Client: The target ends in an arginine, whose positive charge sits at one edge of the binding site. What is this protein, and what do we start from?

Consultant: It is a KTSC domain-containing protein from an unclassified Pseudomonas, possibly just one domain of it, and the binder is a nanobody. All structures and binding effects here come from computation, not measurement.

Client: The target sequence is: MQRYKNLSGESGVIAFEIREGAILIEFHDQSLYLYNTEKPGTAALAQLQKLANAGQGLNSYITRHIGKNYFDKIR

The starting nanobody is: QVQLVESGGGVVQPGRSLRLSCAASGSISSIYTMGWYRQAPGKQRELVASISIGSGSTNYADSVKGRFTISRDNSKNTMYLQMNSLKPEDTAVYYCYAGSITFKSAYSVTIEYYWGQGTQVTVSS

How do they meet?

Consultant: Numbering runs sequentially along each chain, not by an antibody scheme. The site lies mostly on strands. From the binder's CDR3, I101, F103, V109 and I111 cover a hydrophobic patch formed by target L24, L32, L34 and I74. CDR2 serines meet target I14, E26 and Q30, while binder Y32 and Y113 hydrogen-bond to that arginine, R75. Each round builds on the best design so far, and every mutation is in the binder.

Client: What does Y113D do in CDR3?

Consultant: Predicted binding is stronger, and the mutation is kept. The tyrosine's hydrogen bond to target R75 becomes a salt bridge, so the likely benefit is pairing opposite charges. In CDR2, S57 also comes to rest against target I14, and N59 gains a hydrogen bond to the backbone of target H28.

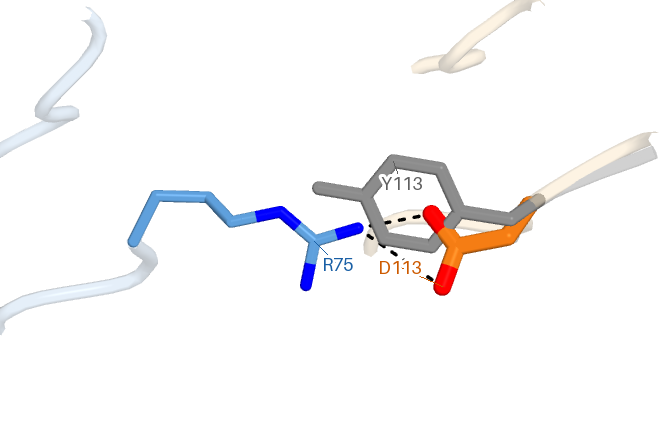
Y113D beside target R75, with the old side chain gray, the new one orange and target residues blue. Dashes in these pictures mark polar contacts in a single prediction; the text counts only contacts that most of the models share.

Client: What about Y32S in CDR1 together with S52Y in CDR2?

Consultant: The pair is predicted to weaken binding greatly. Y32 lies against target E26 and L32, whereas the small serine has no lasting contact. Y52 keeps the hydrogen bond to target E26 and reaches M1 and A15, but the binder's other CDR2 serines lose hold of target Q30 and I14. Either mutation could be responsible.

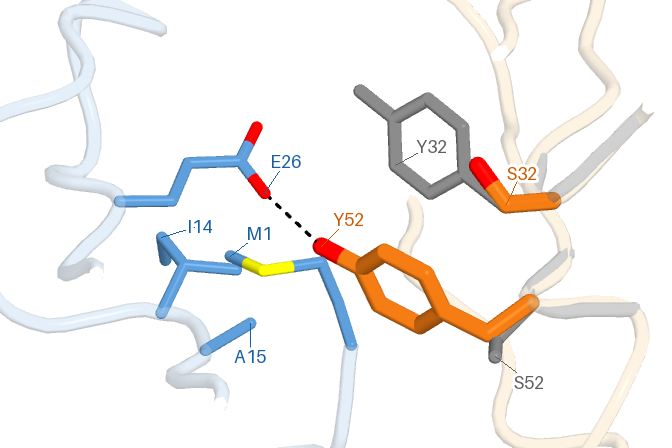
S52Y and Y32S with target M1, I14, A15 and E26, the old binder overlaid on the new pose.

Client: And S57G, in CDR2?

Consultant: Predicted binding is weaker. Glycine gives up the serine's contact with target I14, and binder N59 loses its bond to the target H28 backbone. The added flexibility may loosen this part of the loop.

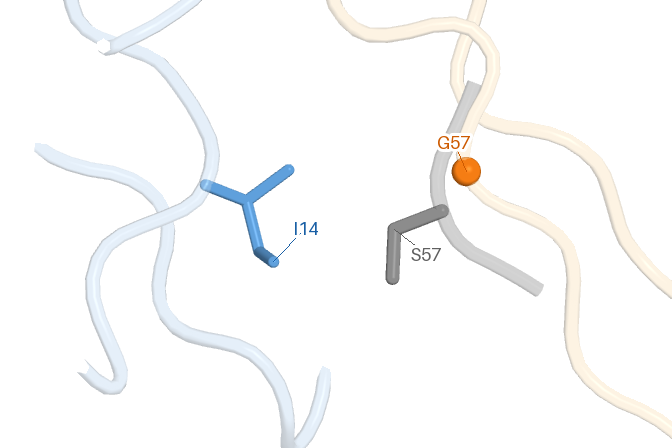
S57G near target I14.

Client: How does S55N in CDR2 fare with F103Y in CDR3?

Consultant: Predicted binding is much weaker, and the nanobody sits differently. S55 rests on target I14, and F103 on E17, R19, A22 and L24. After the shift, N55 only grazes target E38, and Y103 hydrogen-bonds to target D72. Both original contacts are gone, but the blame cannot be divided.

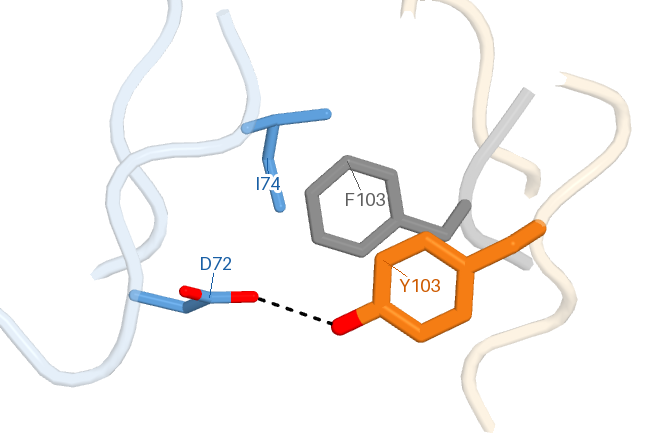
F103Y with target D72 and I74, the old binder overlaid on the new pose.

Client: What happens with F103G?

Consultant: It is predicted to weaken binding severely, and no reliable binding arrangement emerges. Glycine has nothing to replace the ring that covers target A22, L24 and parts of E17 and R19. That suggests this side chain anchors the interface.

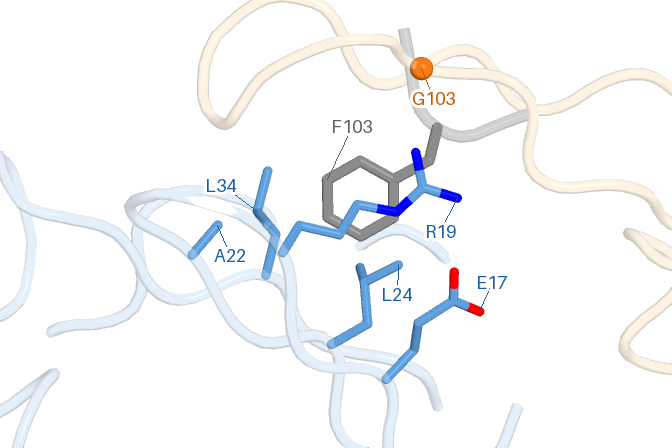
F103G with target E17, R19, A22, L24 and L34.

Client: And F103W?

Consultant: This mutation is predicted to strengthen binding, so it joins D113. Tryptophan keeps the phenylalanine's contacts, extends to target L34 and hydrogen-bonds to target E17. A broad ring carrying an NH donor seems well matched to a hydrophobic surface with an acidic rim.

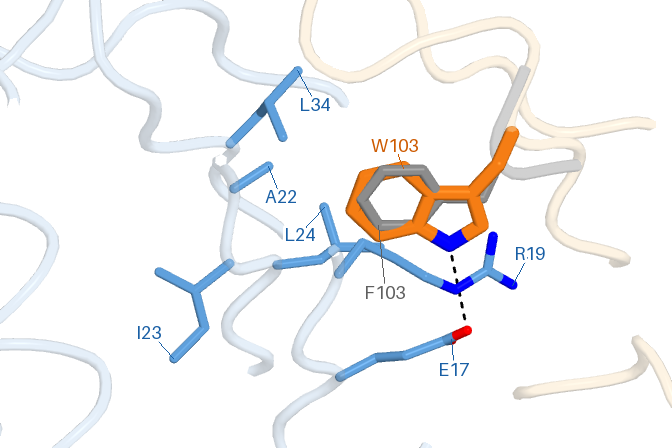
F103W among target E17, R19, A22, I23, L24 and L34.

Client: Suppose a round combines I101W and W103F in CDR3?

Consultant: Predicted binding is far weaker. Returning to phenylalanine forfeits the hydrogen bond to target E17. W101 touches E17 as well as the isoleucine's partners, M1 and L24. Although binder S52 gains contact with target Q30, binder Y32, Y97 and I111 lose contacts with target E26, R75 and L32, respectively. The reversal probably explains part of the loss, and bulk at 101 may add to it by displacing neighbors.

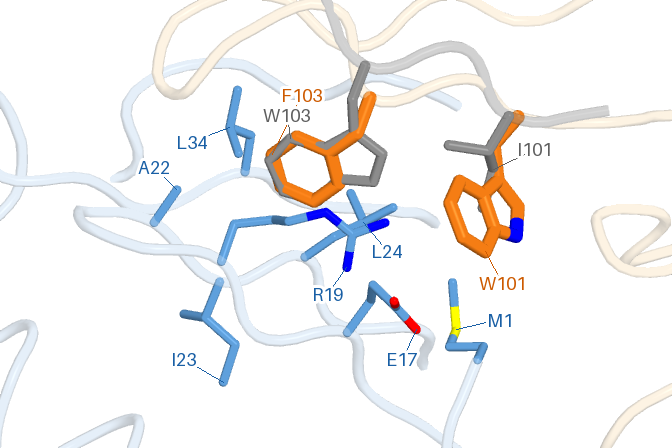
W103F and I101W with target M1, E17, R19, A22, L24 and L34.

Client: What does I101V do?

Consultant: Predicted binding is about the same, so isoleucine stays. The shorter valine still sits on target L24 but no longer reaches M1, which suggests that the M1 contact is dispensable here.

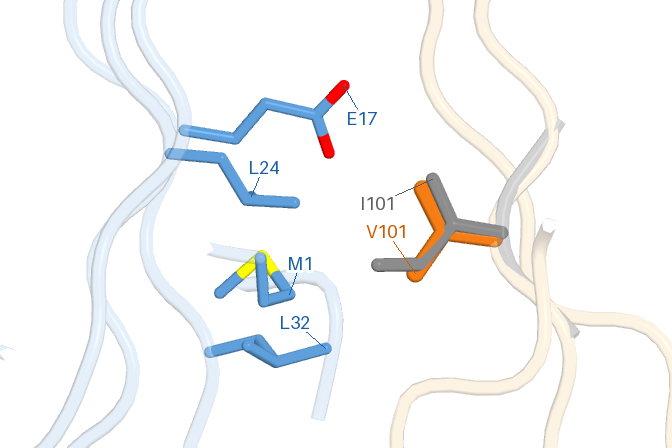
I101V with target M1, E17, L24 and L32.

Client: How about S50R in CDR2?

Consultant: There is no appreciable change in predicted binding. The serine only brushes target Q30 at this stage, while arginine lies against it. That added contact brings no evident benefit, and S50 remains.

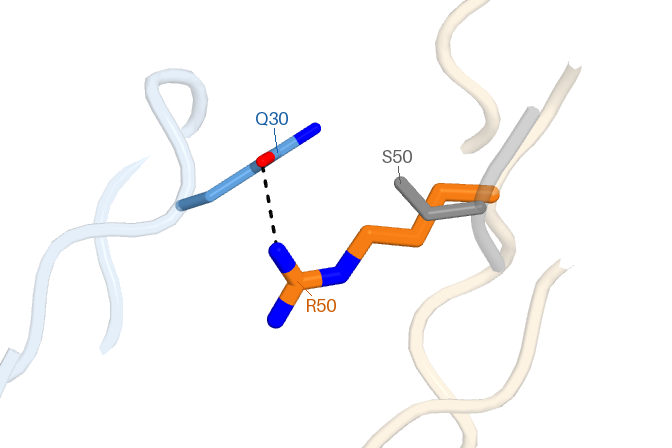
S50R beside target Q30.

Client: What is the effect of I101H?

Consultant: It leaves predicted binding much as it is and is not kept. Histidine retains the contacts with target M1 and L24 and adds a hydrogen bond to E17. Meanwhile binder Y32 slips off target E26, and binder I111 off target L32, so gains and losses may cancel.

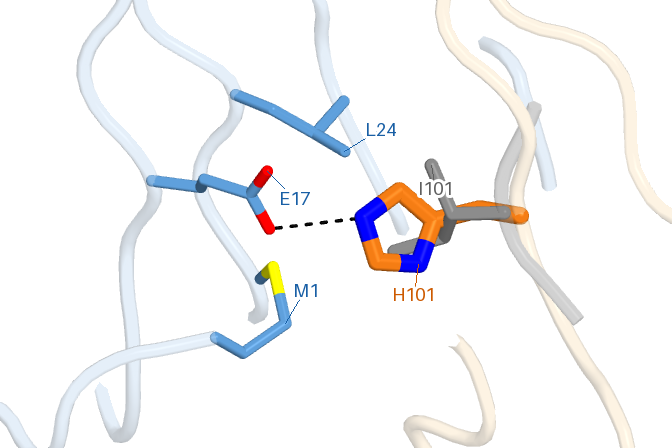
I101H with target M1, E17 and L24.

Client: And G54A in CDR2 with T102I in CDR3?

Consultant: Together they are predicted to strengthen binding, and both carry forward. G54 merely skims the target's first residues, whereas alanine, with its methyl group, settles against M1 and Q2. Neither threonine nor isoleucine at 102 has a lasting target contact. The alanine offers the visible explanation, but an indirect effect of I102 on CDR3 cannot be excluded.

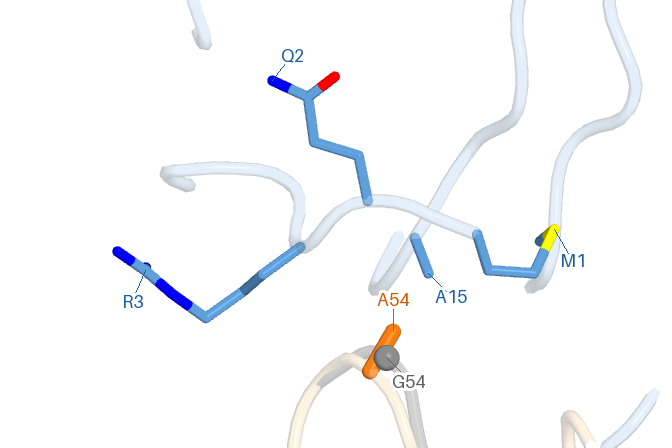
G54A with target M1, Q2, R3 and A15.

Client: What comes of S108A in CDR3?

Consultant: Predicted binding is essentially unchanged, and serine stays. Either residue only grazes target L34, so the hydroxyl appears to do little at the interface.

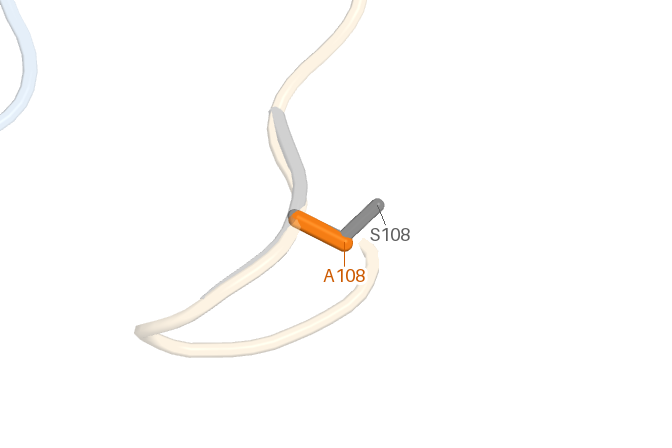
S108A, with no target residue close enough to draw.

Client: What about S55I with D113Q?

Consultant: This combination is predicted to weaken binding sharply. Neutral glutamine loses the salt bridge and any lasting target contact. I55 keeps target I14 and adds R3, but binder S52 loses its bond to target E26, and binder A54 trades target M1 and Q2 for a backbone hydrogen bond to R3. A hydrogen bond from binder Y32 to target R75 also appears. Losing the charge pair plausibly hurts, though the rearranged CDR2 may too.

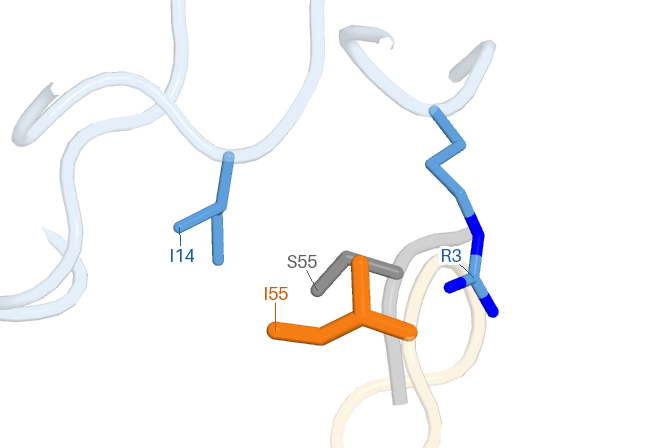
S55I with target R3 and I14.

Client: How does I111V fare in CDR3?

Consultant: Predicted binding holds about level, so isoleucine is retained. It lies against target L32, I74 and R75. Valine keeps only R75 but adds a hydrogen bond to it through the binder's backbone, perhaps offsetting the lost hydrophobic contact.

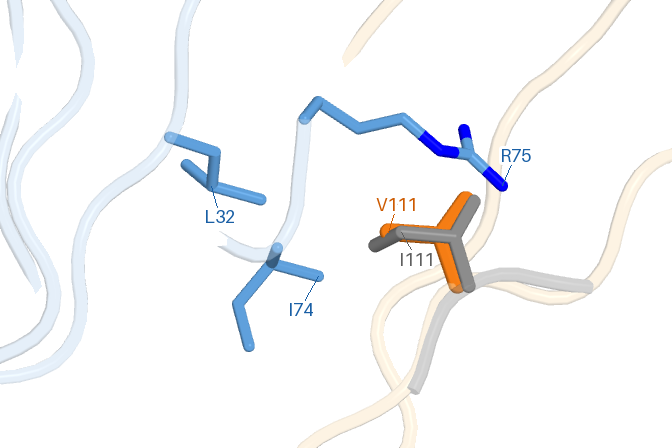
I111V with target L32, I74 and R75.

Client: And A106P with Y107Q, also in CDR3?

Consultant: The pair makes little difference to predicted binding and is set aside. Proline preserves the alanine's backbone hydrogen bond to target N36. Glutamine still touches target F71 but gives up the tyrosine's contact with N36 and hydrogen bond to T37. This end of the interface seems forgiving.

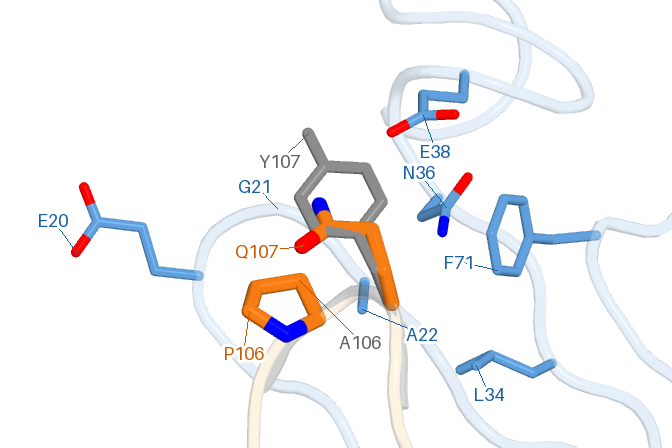
Y107Q and A106P near target residues including L34, N36, E38 and F71.

Client: What does Y32R do?

Consultant: Predicted binding is much weaker. Like the tyrosine, arginine touches target L32, and it forms a salt bridge with E26 and a hydrogen bond to the Q30 backbone. However, it puts positive charge close to target R75, and binder N59 loses its contacts with target H28 and Q30. Repulsion and the disturbed CDR2 probably outweigh the new bonds. A salt bridge has to be judged along with the charges around it.

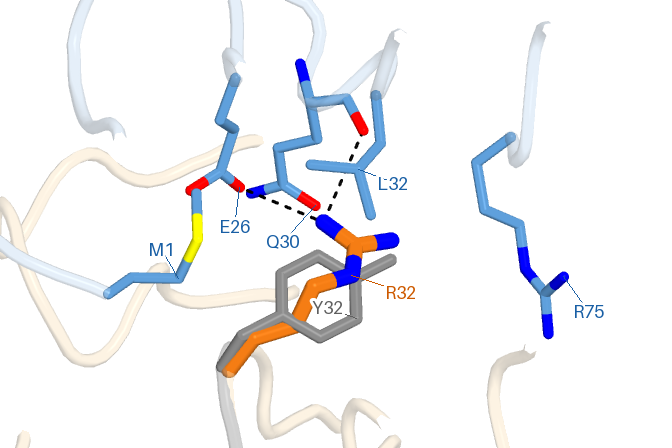
Y32R with target M1, E26, Q30, L32 and R75.

Client: How about Y97F and V109M, at the base of CDR3 and within it?

Consultant: They are predicted to weaken binding. Phenylalanine loses the tyrosine's faint contact with target R75. Methionine keeps the valine's contacts with target L24 and I74 but misses L34, despite being longer. Binder Y32 gains a bond to target R75, and binder A106 touches target G21, without making up the loss. A compact, branched residue may fit 109 better, though neither mutation is isolated.

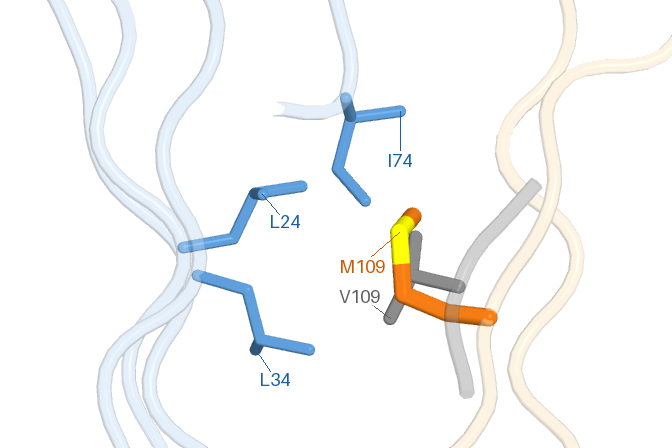
V109M with target L24, L34 and I74.

Client: What happens when W103L accompanies I111V?

Consultant: Predicted binding is far weaker. Leucine still touches target E17 and R19, but loses A22, L24, L34 and the hydrogen bond to E17. It and binder K104 instead make backbone hydrogen bonds to target R19. V111 now hardly reaches target I74 and R75, and binder I101 and V109 lose target M1 and L34, respectively. Since I111V alone changes little, removing the tryptophan is the likely main cause.

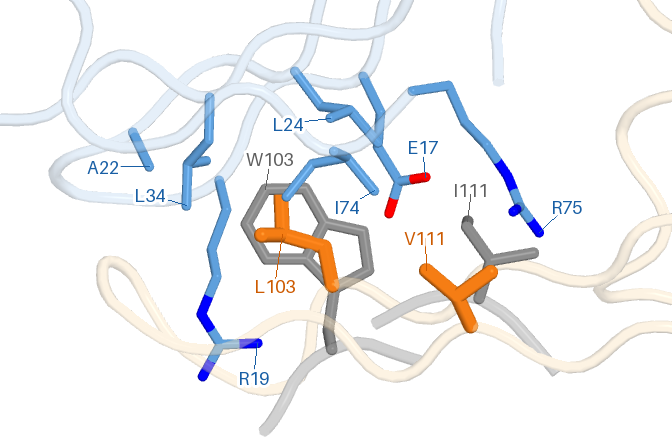
W103L and I111V with target E17, R19, A22, L24, L34, I74 and R75.

Client: And Y107N?

Consultant: It is predicted neither to strengthen nor to weaken binding appreciably, so tyrosine stays. Asparagine keeps the contact with target F71 and hydrogen-bonds to N36 and E38 instead of T37. This polar edge apparently accepts different hydrogen-bonding partners.

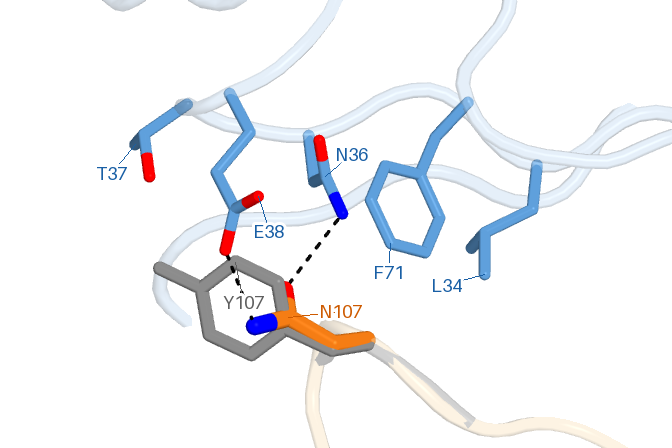
Y107N with target L34, N36, T37, E38 and F71.

Client: Which design comes out best overall?

Consultant: The one carrying G54A, T102I, F103W and Y113D. Its predicted binding is much stronger than that of the starting nanobody, and its interface is modelled with confidence.

Its sequence is: QVQLVESGGGVVQPGRSLRLSCAASGSISSIYTMGWYRQAPGKQRELVASISIASGSTNYADSVKGRFTISRDNSKNTMYLQMNSLKPEDTAVYYCYAGSIIWKSAYSVTIEDYWGQGTQVTVSS

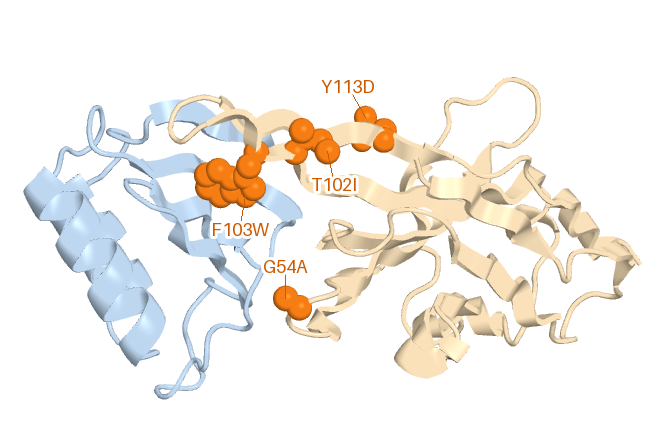
The whole final complex, with the target pale blue, the binder pale orange and side chains that differ from the start as orange spheres.

Client: So what does this target want from a binder?

Consultant: The predictions favor a large aromatic residue at binder position 103, with tryptophan the best tried, covering target A22, L24 and L34 while hydrogen-bonding to E17. They also favor a negative charge at 113, opposite target R75. Binder I101, V109 and I111 fill out the hydrophobic center, with some latitude at 101 and 111, and binder Y32 supplies an uncharged ring against target E26 and L32.

In CDR2, they favor small side chains: serines at 52, 55 and 57 facing target E26 and I14, and alanine at 54 against target M1 and Q2, supported only in combination with I102. Binder positions 50 and 106 to 108 tolerate the changes tried, without gain.

The predictions argue against a smaller side chain at 103, glycine at 57 and positive charge at 32, near target R75. On the less direct evidence of paired mutations, they also discourage neutralizing 113, putting tryptophan at 101 or methionine at 109, and enlarging 52 or 55.